User: The target is a General stress protein 17M-like domain-containing protein from Chloroflexota: MAINAQQTVVGVFNDRALADAAVEELQNAGFSSDQIYYSGPGENPHTDFWQGIKRFFTHDRATAHDELTKDLKDFGLSDDEIRRYDEQYHLGRTIVAVKAPARREGALAILLANGAHN
The starting binder is a nanobody, numbered sequentially along its chain: QVQLVESGGGMVQPGGSLRLSCAASGFTVSDYRMSWVRRAPGKGPEWVSTILPDGGRKYYADSVKGRFTISRDNAKNTLYLQMNSLKPEDTALYYCARLGRIGDPEDYRTHWGQGTQVTVSS
Where does it sit?

Advisor: All structures and outcomes here are computed, not measured. The nanobody covers a mostly helical target patch, with nonpolar L18, A21, A29, L112 and A113 alongside acidic D15 and E25 and polar N28 and N114.

User: The first round substitutes S to G at position 30, R to N at 33 and G to D at 100. What happens?

Advisor: It ranks lower. In the starting binder, S30 makes no steady contact, R33 in CDR1 salt-bridges target E25, and the backbone of G100 in CDR3 hydrogen-bonds that same glutamate. The variant cannot be placed reliably; removing a positive charge and adding a negative one probably repels E25.

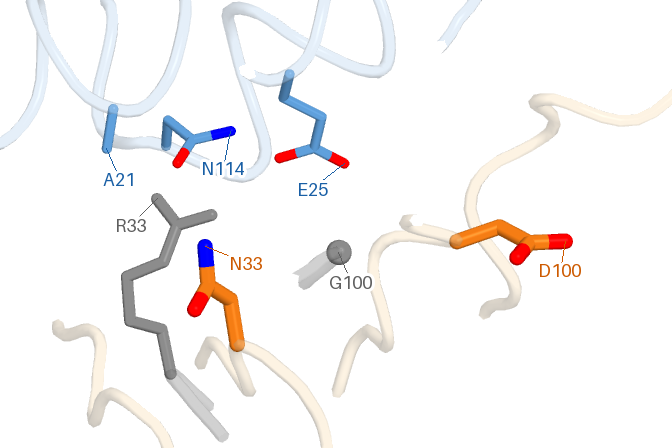
R to N at 33 and G to D at 100 near target E25, with old side chains gray, new ones orange and target residues blue. These views use one predicted model apiece and draw its polar contacts as dashes; a bond that most other predictions lack is treated as absent in the text.

User: R to Q at position 33, L to I at 99 and D to W at 104?

Advisor: Affinity is expected to fall. Binder L99 normally rests against target A113 and N114, while D104 grazes target N28. The new arrangement is uncertain, but neutral glutamine cannot keep arginine's salt bridge.

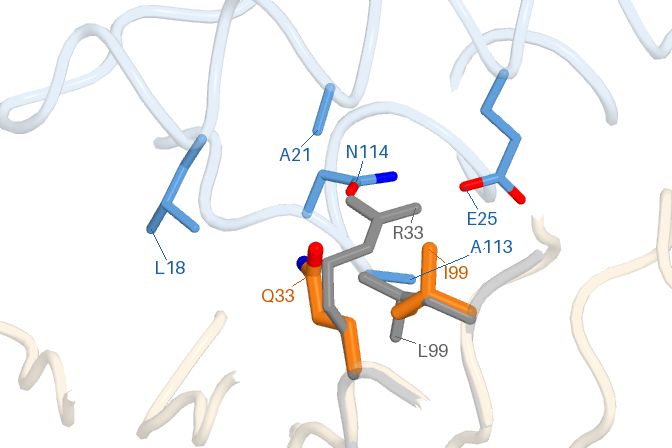
L to I at 99 and R to Q at 33, overlaid on the parent pose near target E25 and A113.

User: Within CDR3, L to I at position 99, G to D at 103 and Y to N at 108?

Advisor: This also ranks lower, with no dependable placement. Binder Y108 lies against target N28 and A29, a surface that the smaller asparagine may cover poorly.

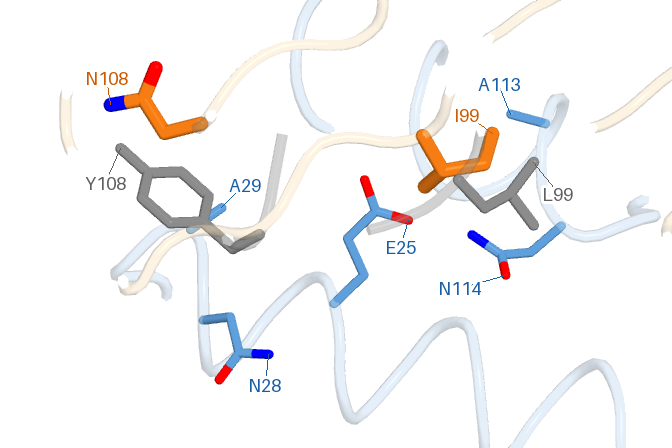
L to I at 99 and Y to N at 108 near target N28, A29 and A113.

User: L to R at position 99, D to I at 104 and Y to I at 108?

Advisor: These are expected to reduce affinity. The pose is unresolved, but a charge beside target A113 and a missing ring over target A29 are plausible costs.

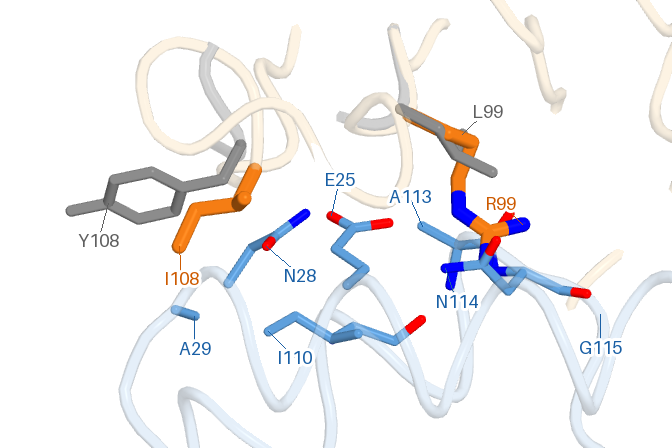
L to R at 99 and Y to I at 108, overlaid on the parent pose near target A29 and A113.

User: Y to F at position 59 and Y to W at 108?

Advisor: The pair ranks higher and becomes the parent sequence. Binder F59 in CDR2 still meets target D15 and L18, and W108 still meets target N28 and A29. Less polar rings may suit these surfaces, though binder D62 also gains a salt bridge to target R93.

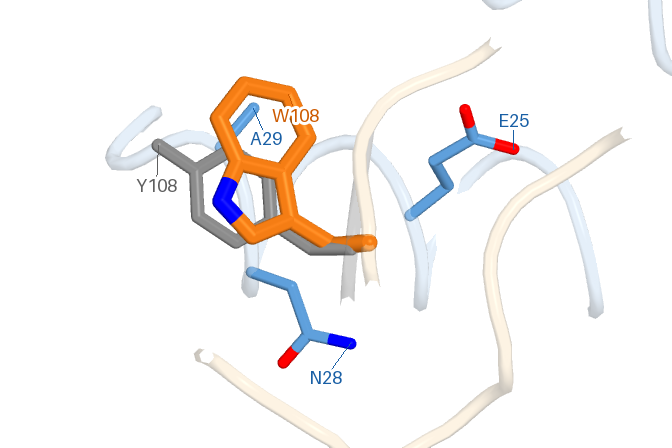
Y to W at 108 near target N28 and A29.

User: L to F at position 52, G to A at 100 and G to S at 103?

Advisor: Together they are expected to enhance affinity, and all carry forward. In CDR2, F52 presses against target L18, which leucine only brushed, while A100 settles against target E25. This fuller packing may outweigh binder I102 leaving target A21 and E24. Binder S103 makes no lasting contact.

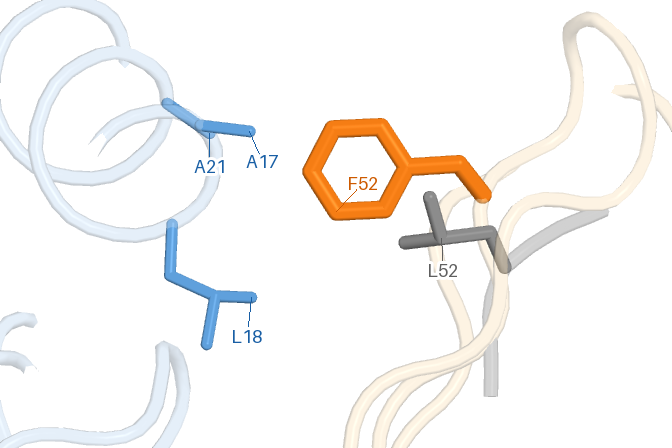
L to F at 52 near target A17, L18 and A21.

User: F to R at position 52 and L to I at 99?

Advisor: That ranks far lower, without a trustworthy pose. Arginine probably suits nonpolar target L18 poorly, and isoleucine's earlier branch may fit badly against target A113.

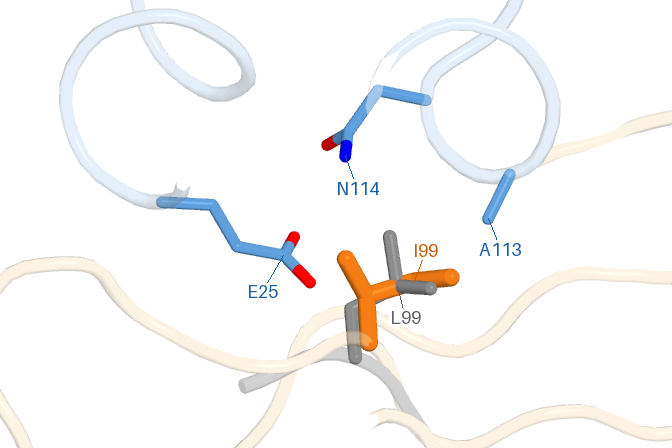
L to I at 99, overlaid on the parent pose near target A113 and N114.

User: R to N at position 33, F to Y at 59 and W to Y at 108?

Advisor: A large drop in affinity is expected. Both tyrosines keep the existing contacts, but binder N33 loses the salt bridge to target E25 and the hydrogen bond to target N114, making it the likeliest cause.

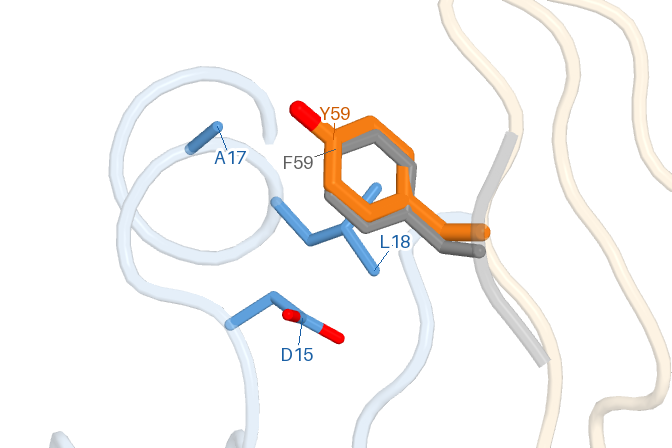
F to Y at 59 near target D15, A17 and L18.

User: F to D at position 52 and W to D at 108?

Advisor: It ranks far lower. The short, charged aspartates lose target L18 and scarcely reach target N28 and A29, suggesting these surfaces need bulk. Binder R33 and R101 also lose hydrogen bonds.

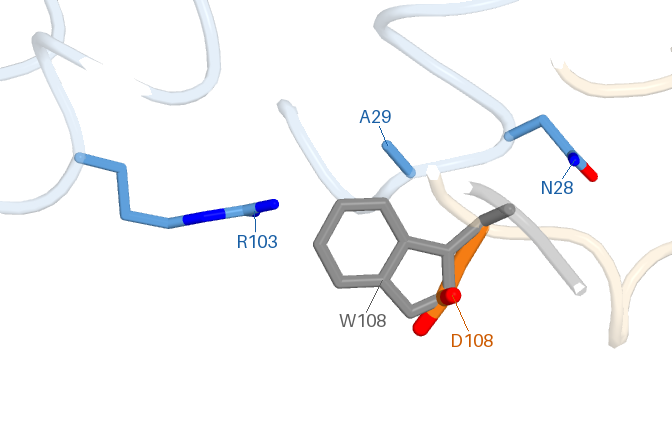
W to D at 108 near target N28, A29 and R103.

User: F to Y at position 59, A to G at 100 and D to S at 104?

Advisor: The ranking is about level, so the parent sequence stays. Binder Y59 retains target D15 and L18, G100 trades packing for a backbone hydrogen bond to target E25, and position 104 remains peripheral.

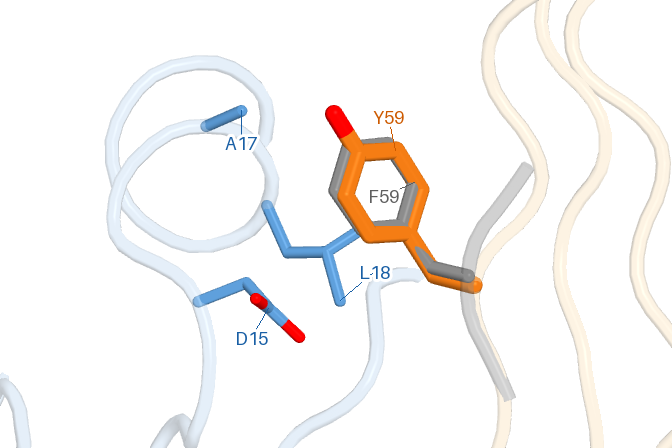
F to Y at 59 beside target D15, A17 and L18.

User: F to W at position 52, A to N at 100 and I to H at 102?

Advisor: This round is expected to enhance affinity and gives the new parent sequence. The broader W52 ring spans target A17 as well as L18, N100 stays against target E25, and H102 firms up a marginal contact with target N28. Binder R57 gains a salt bridge to target D15, while T50 leaves target L18. No single substitution can be credited.

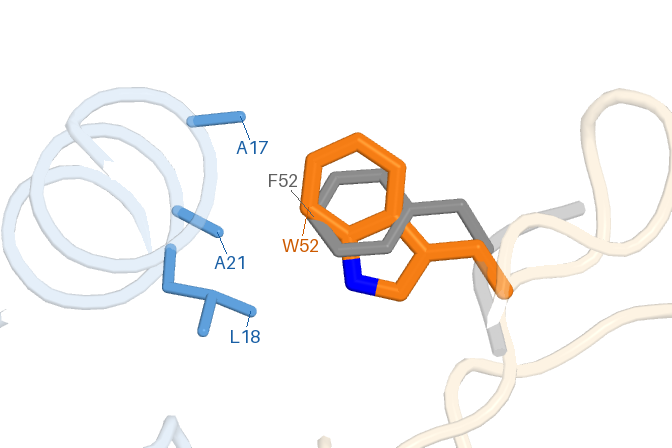
F to W at 52 near target A17, L18 and A21.

User: W to L at position 52 and H to P at 102?

Advisor: The variant ranks far lower. Leucine hardly reaches target L18, proline only skims target E24 and N28, and the bridge to target D15 disappears. Both loops appear to lose their grip.

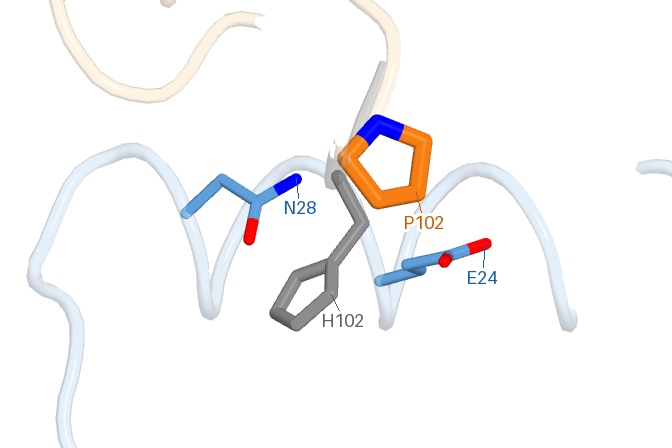
H to P at 102 near target E24 and N28.

User: R to Y at position 33 and F to Y at 59?

Advisor: Predicted affinity falls sharply, and no clear pose emerges. Since Y59 is tolerated in an earlier round, losing arginine's charge opposite target E25 is the stronger suspect.

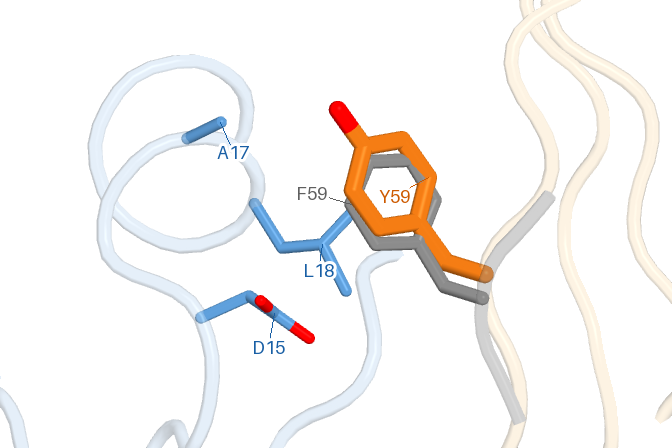
F to Y at 59 with target D15, A17 and L18.

User: F to Y at position 59, N to G at 100 and H to P at 102?

Advisor: It ranks lower. Binder Y59 keeps its partners, and P102 meets target E24 and makes a backbone hydrogen bond to target N28. However, G100 nearly loses target E25 and the bridge to target D15 goes, perhaps outweighing extra packing by both tryptophans at 52 and 108.

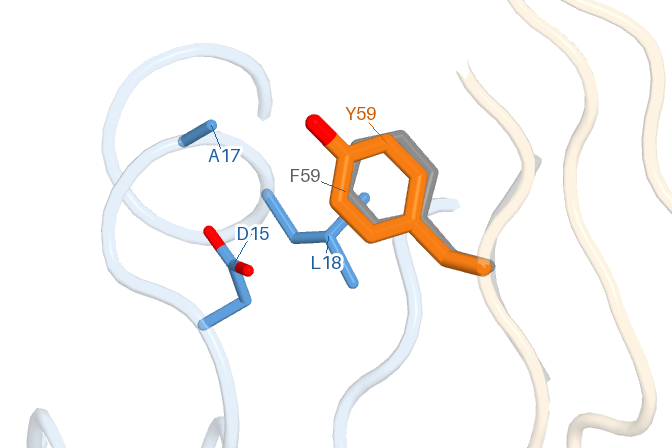
F to Y at 59 alongside target D15, A17 and L18.

User: R to L at position 33, L to T at 99 and N to D at 100?

Advisor: These are expected to reduce affinity greatly. The contacts are uncertain, but target E25 would lose its positive partner and face another acid, while threonine offers target A113 less nonpolar surface.

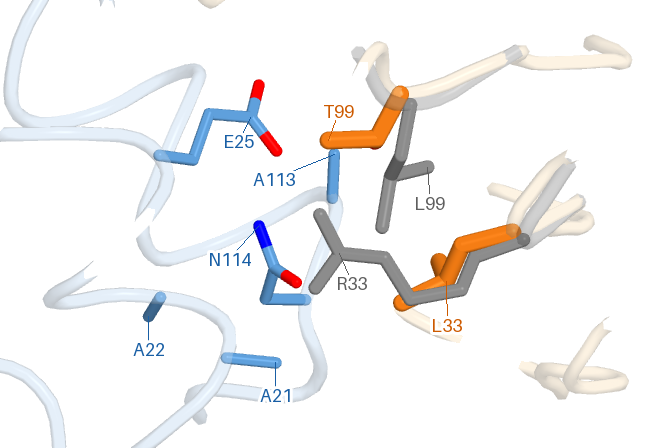
R to L at 33 and L to T at 99, overlaid on the parent pose near target E25 and A113.

User: W to L at position 52 and H to S at 102?

Advisor: This ranks far lower. The smaller side chains only graze target L18 and N28, and the bridge to target D15 is lost. The similar result with leucine and proline points toward position 52, without isolating it.

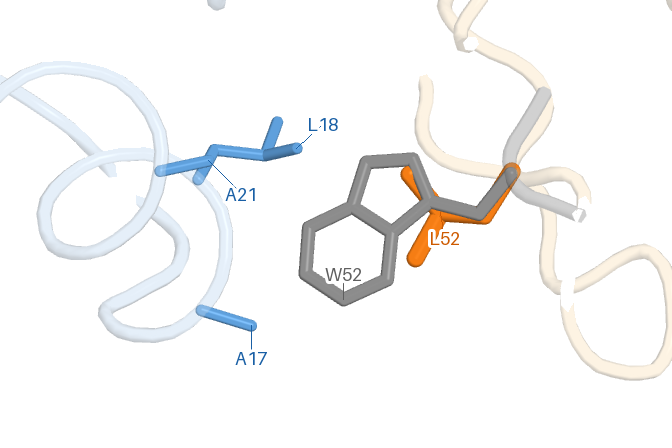
W to L at 52 near target A17, L18 and A21.

User: R to L at position 33, T to M at 50 and T to K at 110?

Advisor: Much weaker binding is predicted, with no credible placement. Both threonines, in CDR2 and CDR3, lightly touch target A113, so longer side chains may crowd it. Lysine apparently cannot make up for losing arginine opposite target E25.

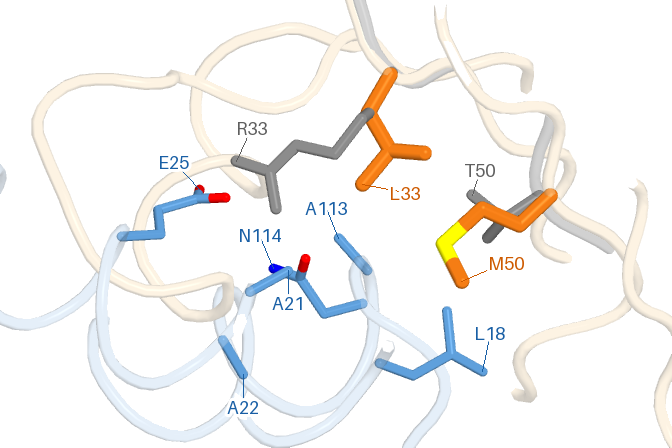
R to L at 33 and T to M at 50, overlaid on the parent pose near target L18, E25 and A113.

User: Which design ranks highest overall?

Advisor: The one from round eleven, carrying W52, F59, N100, H102, S103 and W108. It ranks far above the start, with a confidently predicted interface: QVQLVESGGGMVQPGGSLRLSCAASGFTVSDYRMSWVRRAPGKGPEWVSTIWPDGGRKFYADSVKGRFTISRDNAKNTLYLQMNSLKPEDTALYYCARLNRHSDPEDWRTHWGQGTQVTVSS

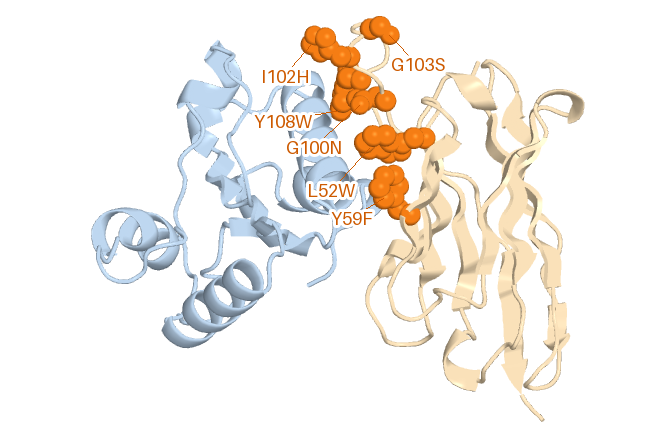
The final complex, with the target pale blue, the binder pale orange and side chains that differ from the start as orange spheres.

User: What does this target want from a binder?

Advisor: The predictions favor positive partners for its acids: binder R33 for target E25, and R57 for target D15. They favor aromatic cover for its nonpolar surfaces, with W52 and F59 around target L18 and W108 on target A29. Binder N100 and H102 fit against polar target E25 and N28, while L99 and the framework's V37, P45, W47 and W112 cover target L112 to G115.

Because substitutions come in groups, individual roles are inferred. Still, the predictions argue against replacing binder R33 or L99, putting aspartate at 100, or exchanging the rings at 52 and 108 for small or charged side chains.